# Designing a nanobody against a MerR-type domain

This site poses a mixed chemical problem. Greasy side chains lie beside acidic and basic ones and beside exposed backbone, so a binder must cover hydrocarbon without stranding polar groups. The target is an HTH merR-type domain-containing protein from Polyangiaceae.

Target sequence: MYYAGNATKITGLSYRQLDNVVRNRLLQPSRGAAHGRGTVRGFSERDLIALRLVKELLDAGHRLSPFMHMIRYVQHGRGLPPLDQLDGKVLVSNGREAHVVDGAKMNLSGTLQTRRMLHVVDLGAAAGHVHHRIQQVARKPK

Starting nanobody: DVQLVESGGGLVQPGGSLRLSCAASESISSFNLLAWYRQGPGEQRELVAVIFSSGRTAYADSVKGRFTISRDNAKNMVYLLMSNLRPEDTAVYYCNRNSFNPWGQGTQVTVSS

All structures and outcomes here are computed from models of the interface, not measured. Numbering runs sequentially along each chain rather than following an antibody scheme. Each variant is built on and compared with the best design so far, called the reference. Replacements are always in the binder, and contact partners belong to the target unless stated otherwise.

## Ser30→Asp + Asn98→Tyr

Suppose this pair enters the binder: what happens to binding? It is predicted to weaken.

In the reference, Asn98 of CDR3 rests against the target's Phe67 and Val120 and hydrogen-bonds to the Val120 backbone, while Ser30 of CDR1 has no lasting contact. The variant cannot be placed reliably. Tyrosine may fit poorly, but the two effects cannot be separated.

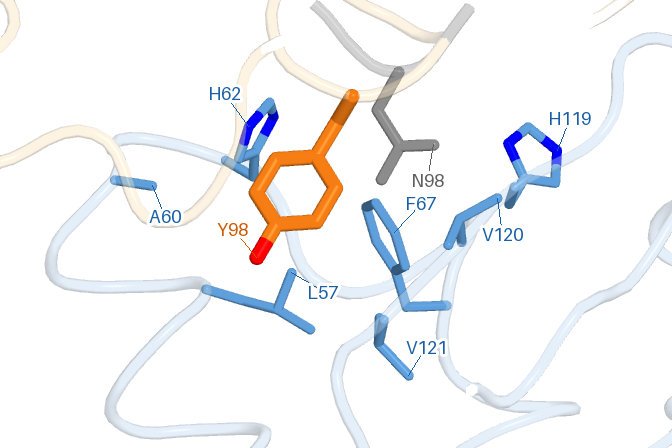
Asn98→Tyr near the target's Phe67 and Val120, with the old side chain gray, the new one orange and target residues blue. The close-ups each come from a single predicted structure, whose polar contacts are dashed; the description keeps to bonds found in a majority of the models.

## Phe52→Ile + Phe100→Arg

Is this variant worth synthesizing for tighter binding? Probably not, since predicted binding is about unchanged.

Phe52 of CDR2 covers the target's Val90, Val120, Val121 and Asp122, whereas isoleucine reaches only Val120. Arginine in CDR3 gives up Phe100's contact with His62. The pose shifts, and new contacts, including binder Asn32 with Phe67 and Val120, may offset the losses. The reference stays.

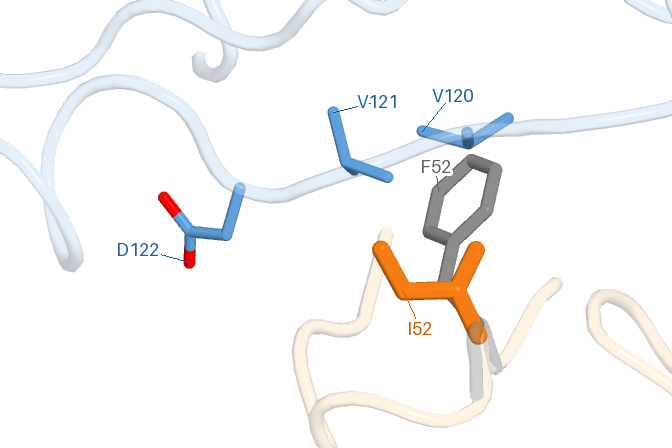
Phe52→Ile near the target's Val120, Val121 and Asp122, with the old binder laid onto the new pose.

## Arg56→Lys + Tyr59→Ile + Asn98→Leu

Is the effect on affinity enhancing, neutral or detrimental? Strongly detrimental, by prediction.

In CDR2, Arg56 forms a salt bridge with the target's Asp122 and bonds to the Gly88 backbone, while Tyr59 only grazes the surface. Lysine keeps the charge but has fewer hydrogen-bonding options, and leucine lacks Asn98's amide. No dependable pose emerges, leaving the cause unresolved.

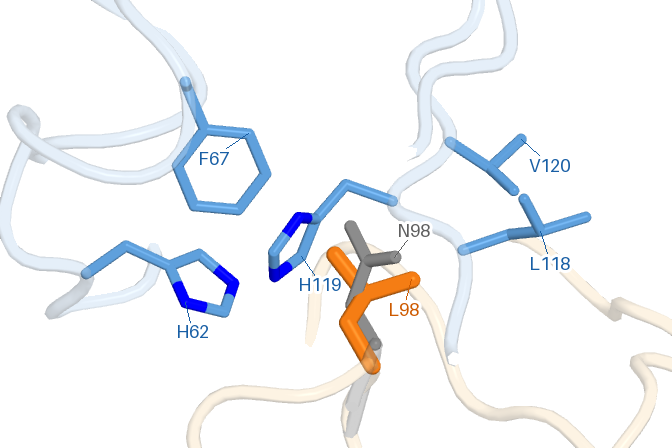
Asn98→Leu near the target's Phe67 and Val120, overlaid on the earlier pose.

## Ser99→Arg

Would this replacement tighten or loosen the grip? The model loosens it greatly.

Ser99 of CDR3 hydrogen-bonds to the backbone of the target's Leu118. With arginine there is no trustworthy pose, suggesting that a long, charged side chain cannot sit so close to that strand.

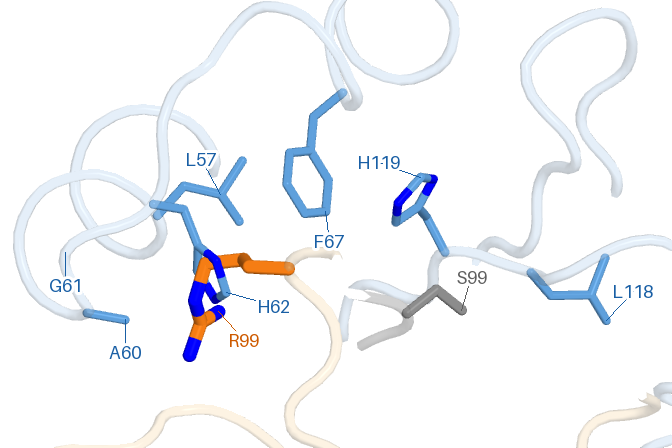
Ser99→Arg near the target's Leu118 and His119, overlaid on the earlier pose.

## Asn98→Ala

If Asn98 alone becomes alanine, how does binding respond? It is expected to weaken.

A methyl group cannot make the amide's hydrogen bond to the target's Val120, and it offers Phe67 less surface. The variant's placement is uncertain, so this explanation remains an inference.

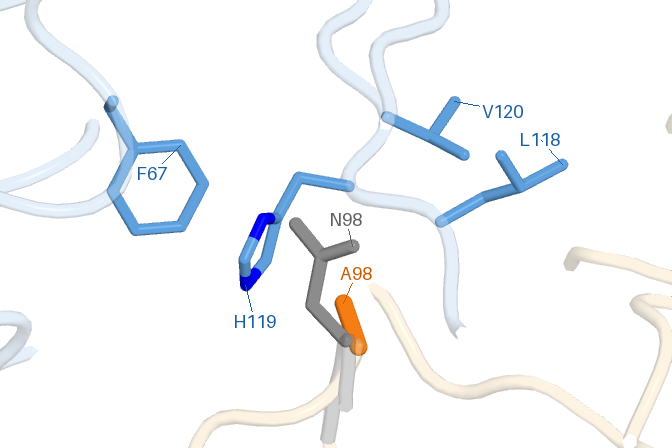
Asn98→Ala near the target's Phe67 and Val120, overlaid on the earlier pose.

## Phe100→Ser

Does this variant merit synthesis if tighter binding is the goal? Likely yes: predicted binding improves, and it becomes the reference.

Phenylalanine lies against the target's His62, whereas serine hydrogen-bonds to it. Binder Arg97 now also rests on His62, and Ser99 on Leu118, although Phe52 and Arg56 each lose a contact. A small polar residue may let CDR3 settle closer.

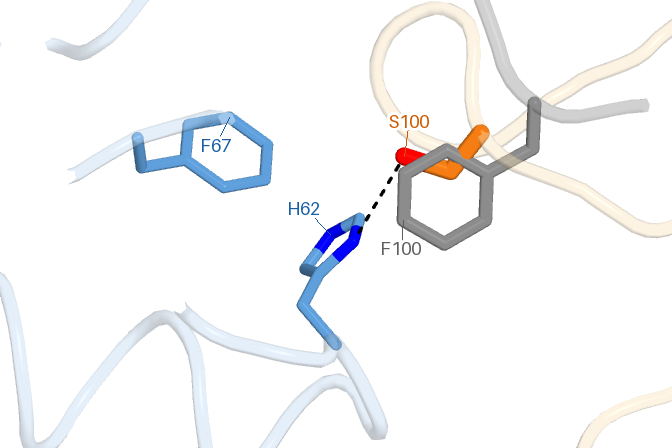
Phe100→Ser near the target's His62 and Phe67.

## Asn32→Tyr

How would you classify this replacement's effect on affinity? It is predicted to be enhancing, and it is carried forward.

Asn32 of CDR1 only brushes the target's Glu56 and Leu57. Tyrosine packs against both, reaches Val121 and hydrogen-bonds to the Asp122 backbone. A ring tipped with a hydroxyl seems well suited to spanning this partly greasy, partly polar patch.

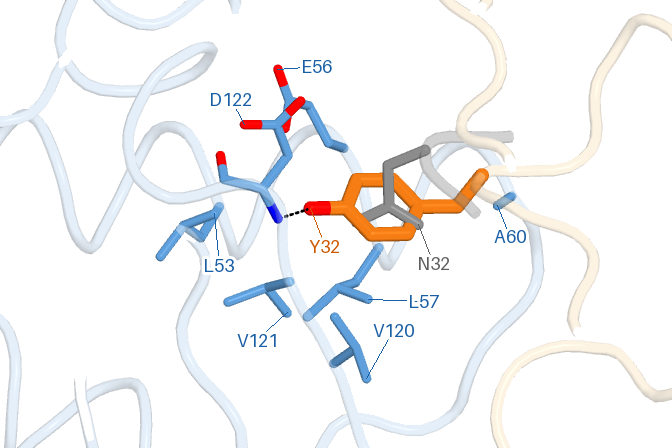
Asn32→Tyr near the target's Glu56, Leu57, Val121 and Asp122.

## Asn98→Leu

Does leucine here make the hold firmer or looser? Far looser, in the prediction.

Leucine touches the target's His62 and Phe67 but loses asparagine's packing and hydrogen bond with Val120. The bond from framework Tyr37 to the Leu118 backbone also disappears. Hydrophobic contact apparently cannot substitute for the polar anchor.

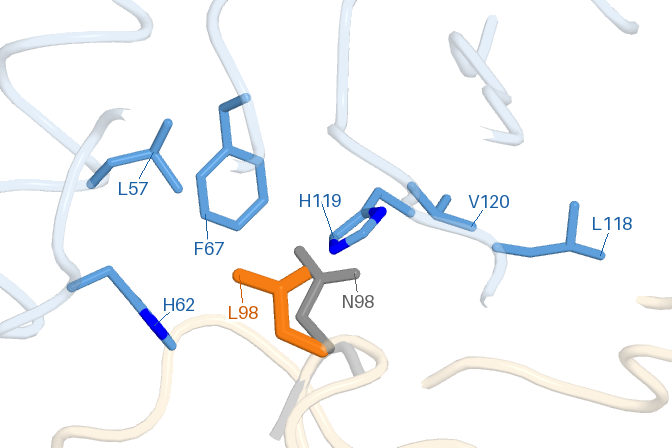
Asn98→Leu near the target's His62, Phe67 and Val120.

## Tyr32→Arg + Asn98→Gln

Suppose both replacements are made: what becomes of binding? It is predicted to weaken sharply.

Arginine removes the ring lying on the target's Leu57 and Val121. Glutamine keeps an amide but extends it by one carbon, perhaps too far for the Val120 backbone. The model finds no reliable arrangement, and either replacement could be responsible.

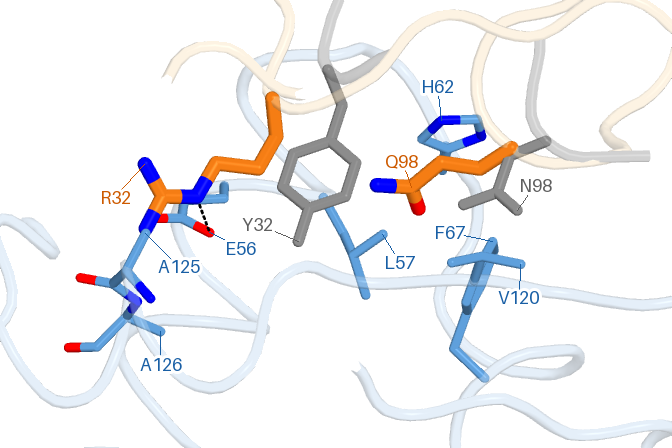
Tyr32→Arg + Asn98→Gln near the target's Glu56, Leu57, Phe67 and Val120.

## Asn98→Ala, with Tyr32 and Ser100 present

Is alanine worth making on this background? No, it is expected to bind far worse.

Alanine still touches the target's Phe67 but loses Val120 altogether, and neighboring Ser99 comes away from His119. Binder Ser54 gains a hydrogen bond to Asp122, apparently too little compensation. Like leucine, alanine points to the importance of the amide.

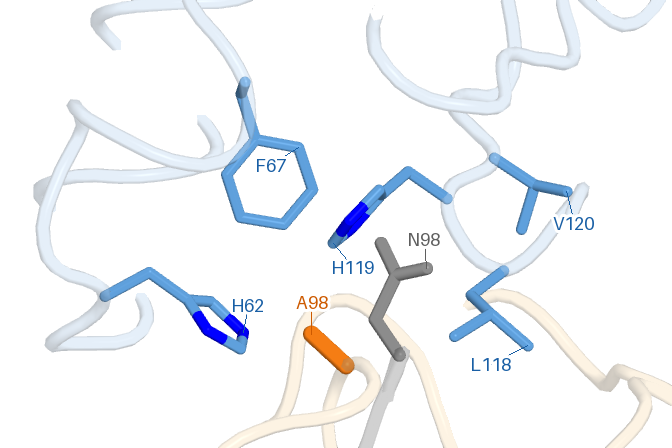
Asn98→Ala near the target's Phe67, His119 and Val120.

## Ser53→Arg + Tyr59→Thr

Is this CDR2 pair enhancing, neutral or detrimental? It is computed to enhance binding, and both replacements join the reference.

Ser53 has no lasting partner, whereas arginine forms a salt bridge with the target's Glu56. Tyr59 skims Met106, whereas Thr59 pairs backbone to backbone with Gly103. Charge pairing and a closer main-chain approach could both contribute; neither is tested alone.

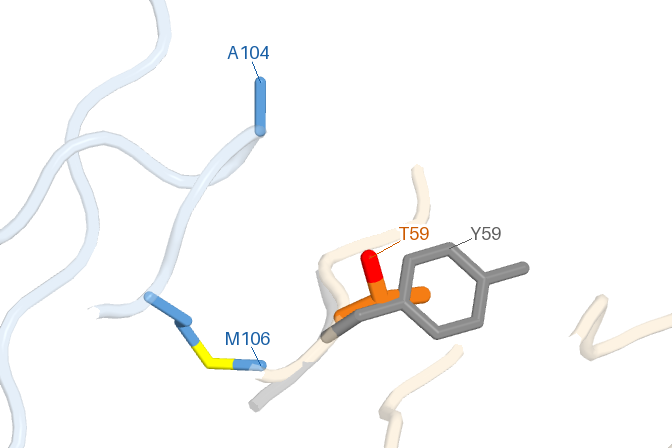
Tyr59→Thr near the target's Ala104 and Met106.

## Arg97→Met

Would methionine tighten or loosen the grip? It is predicted to loosen it.

Arg97 of CDR3 hydrogen-bonds to the backbone of the target's Ala60 and leans on His62. Methionine keeps neither contact, and binder Ser99 loses its packing on Leu118 and His119. Arginine's polar tip probably helps position the whole loop.

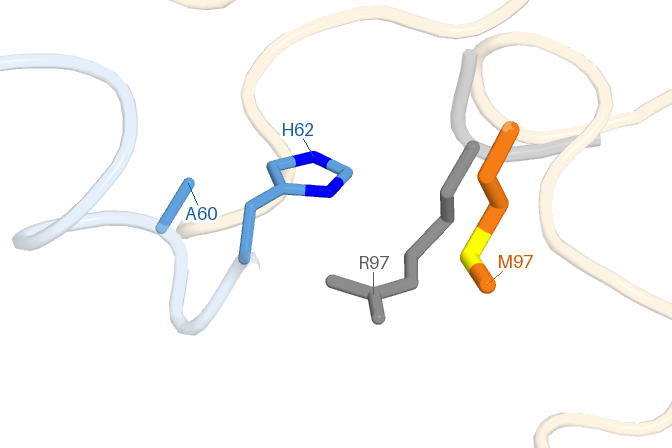
Arg97→Met near the target's Ala60 and His62.

## Phe52→Leu + Ala58→Leu + Asn101→Ala

What happens to binding if these replacements come together? It is predicted to improve, and all are kept.

In CDR2, Leu58 retains alanine's contacts with the target's Gly103 and Met106 and adds Val90. Leu52 keeps only Asp122 of phenylalanine's partners, and binder Arg56 loses its salt bridge to that residue. Position 101 in CDR3 has no steady contact before or after. Leu58 may fill hydrophobic space, but the contacts do not fully explain the gain, and no single replacement can be credited.

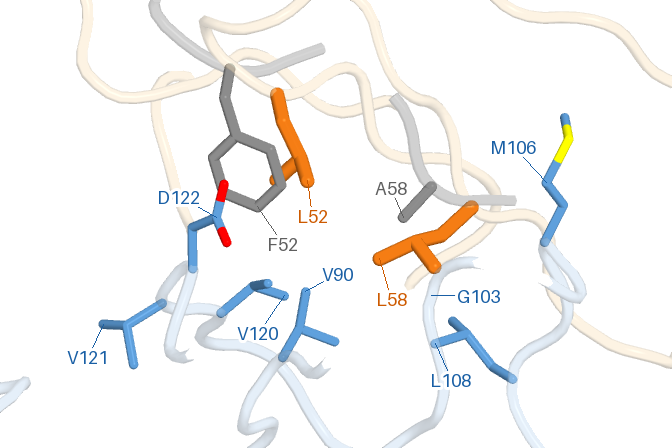
Ala58→Leu + Phe52→Leu near the target's Val90, Met106, Val120 and Asp122.

## Tyr32→Arg

Is this single replacement worth synthesizing for a tighter hold? No, modelled binding is much weaker.

Arginine forms a salt bridge with the target's Glu56 but sits near the target's positively charged Arg52. It also gives up tyrosine's packing on Leu57 and Val121 and its bond to the Asp122 backbone. Repulsion and lost coverage probably outweigh the new ion pair.

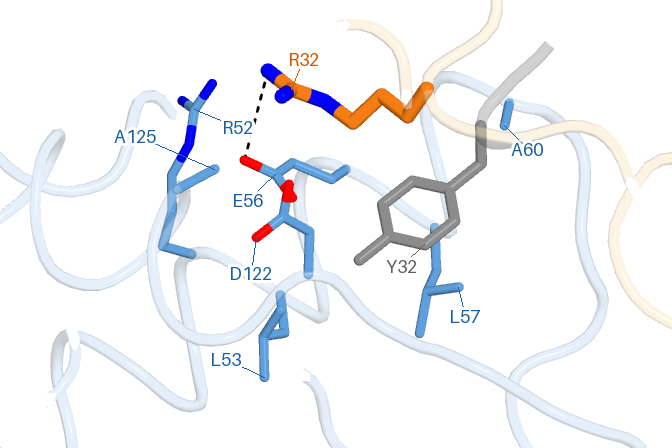
Tyr32→Arg near the target's Arg52, Glu56, Leu57 and Asp122.

## Leu58→Glu + Thr59→Tyr + Asn98→Ile

Does this combination enhance affinity, leave it alone or harm it? The prediction is heavily detrimental.

Glutamate puts a charge where Leu58 meets the target's Val90 and Met106. Tyrosine adds bulk where Thr59 now pairs with the backbone of Met106 and Leu108, and isoleucine removes the amide that bonds to Val120. Without a credible pose, their separate effects remain unknown.

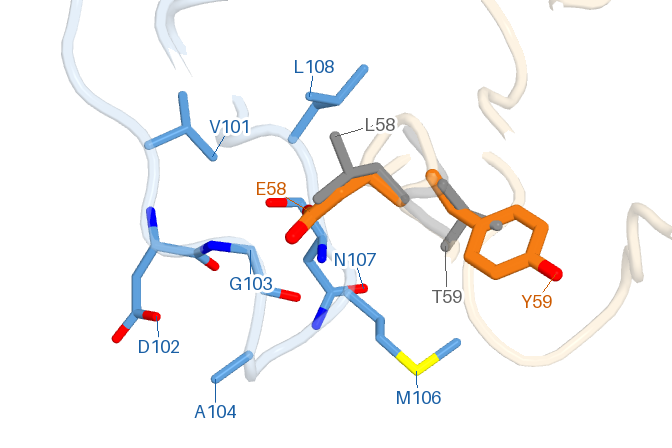
Leu58→Glu + Thr59→Tyr near the target's Gly103, Met106 and Leu108, overlaid on the earlier pose.

## The resulting design

The best design carries Asn32→Tyr + Phe52→Leu + Ser53→Arg + Ala58→Leu + Tyr59→Thr + Phe100→Ser + Asn101→Ala. It is predicted to bind far better than the start, with a confidently modelled interface.

Final sequence: DVQLVESGGGLVQPGGSLRLSCAASESISSFYLLAWYRQGPGEQRELVAVILRSGRTLTADSVKGRFTISRDNAKNMVYLLMSNLRPEDTAVYYCNRNSSAPWGQGTQVTVSS

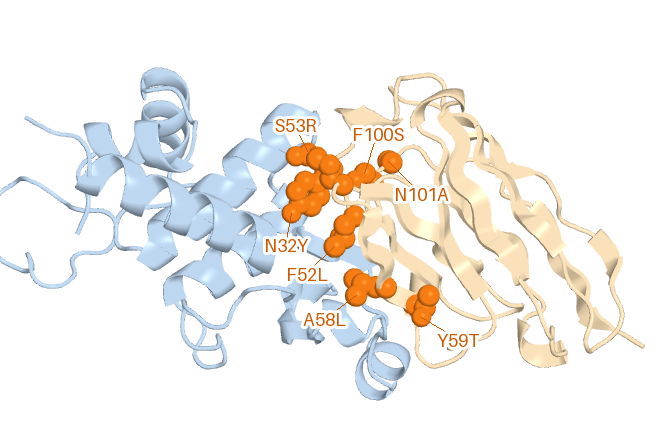
The whole final complex, with the target pale blue, the binder pale orange and side chains that differ from the start as orange spheres.

## What this target wants

The predictions favor a binder that hydrogen-bonds to the target's backbone and packs against the hydrophobic side chains nearby. In CDR3, they favor Arg97 reaching the target's Ala60 and His62, the short amide of Asn98 at Val120, and small Ser99 against Leu118 and His119. In CDR1, they favor Tyr32, whose ring and hydroxyl span the target's Leu57, Val121 and Asp122. Framework Tyr37 and Leu47 add support at Leu118 and Leu108.

In CDR2, hydrophobic Leu58 and compact Thr59 appear to suit the target's Met106 region, though both arrive with other replacements. Ser100 and Arg53 also belong to favored variants, but their bonds to the target's His62 and Glu56 are not among the final model's steady contacts.

The predictions argue against replacing binder Asn98, removing Arg97's polar tip, or placing arginine at 32 or 99. A new salt bridge or greasy contact seems a poor trade when it costs a hydrogen bond to the target's backbone at Val120 or Asp122.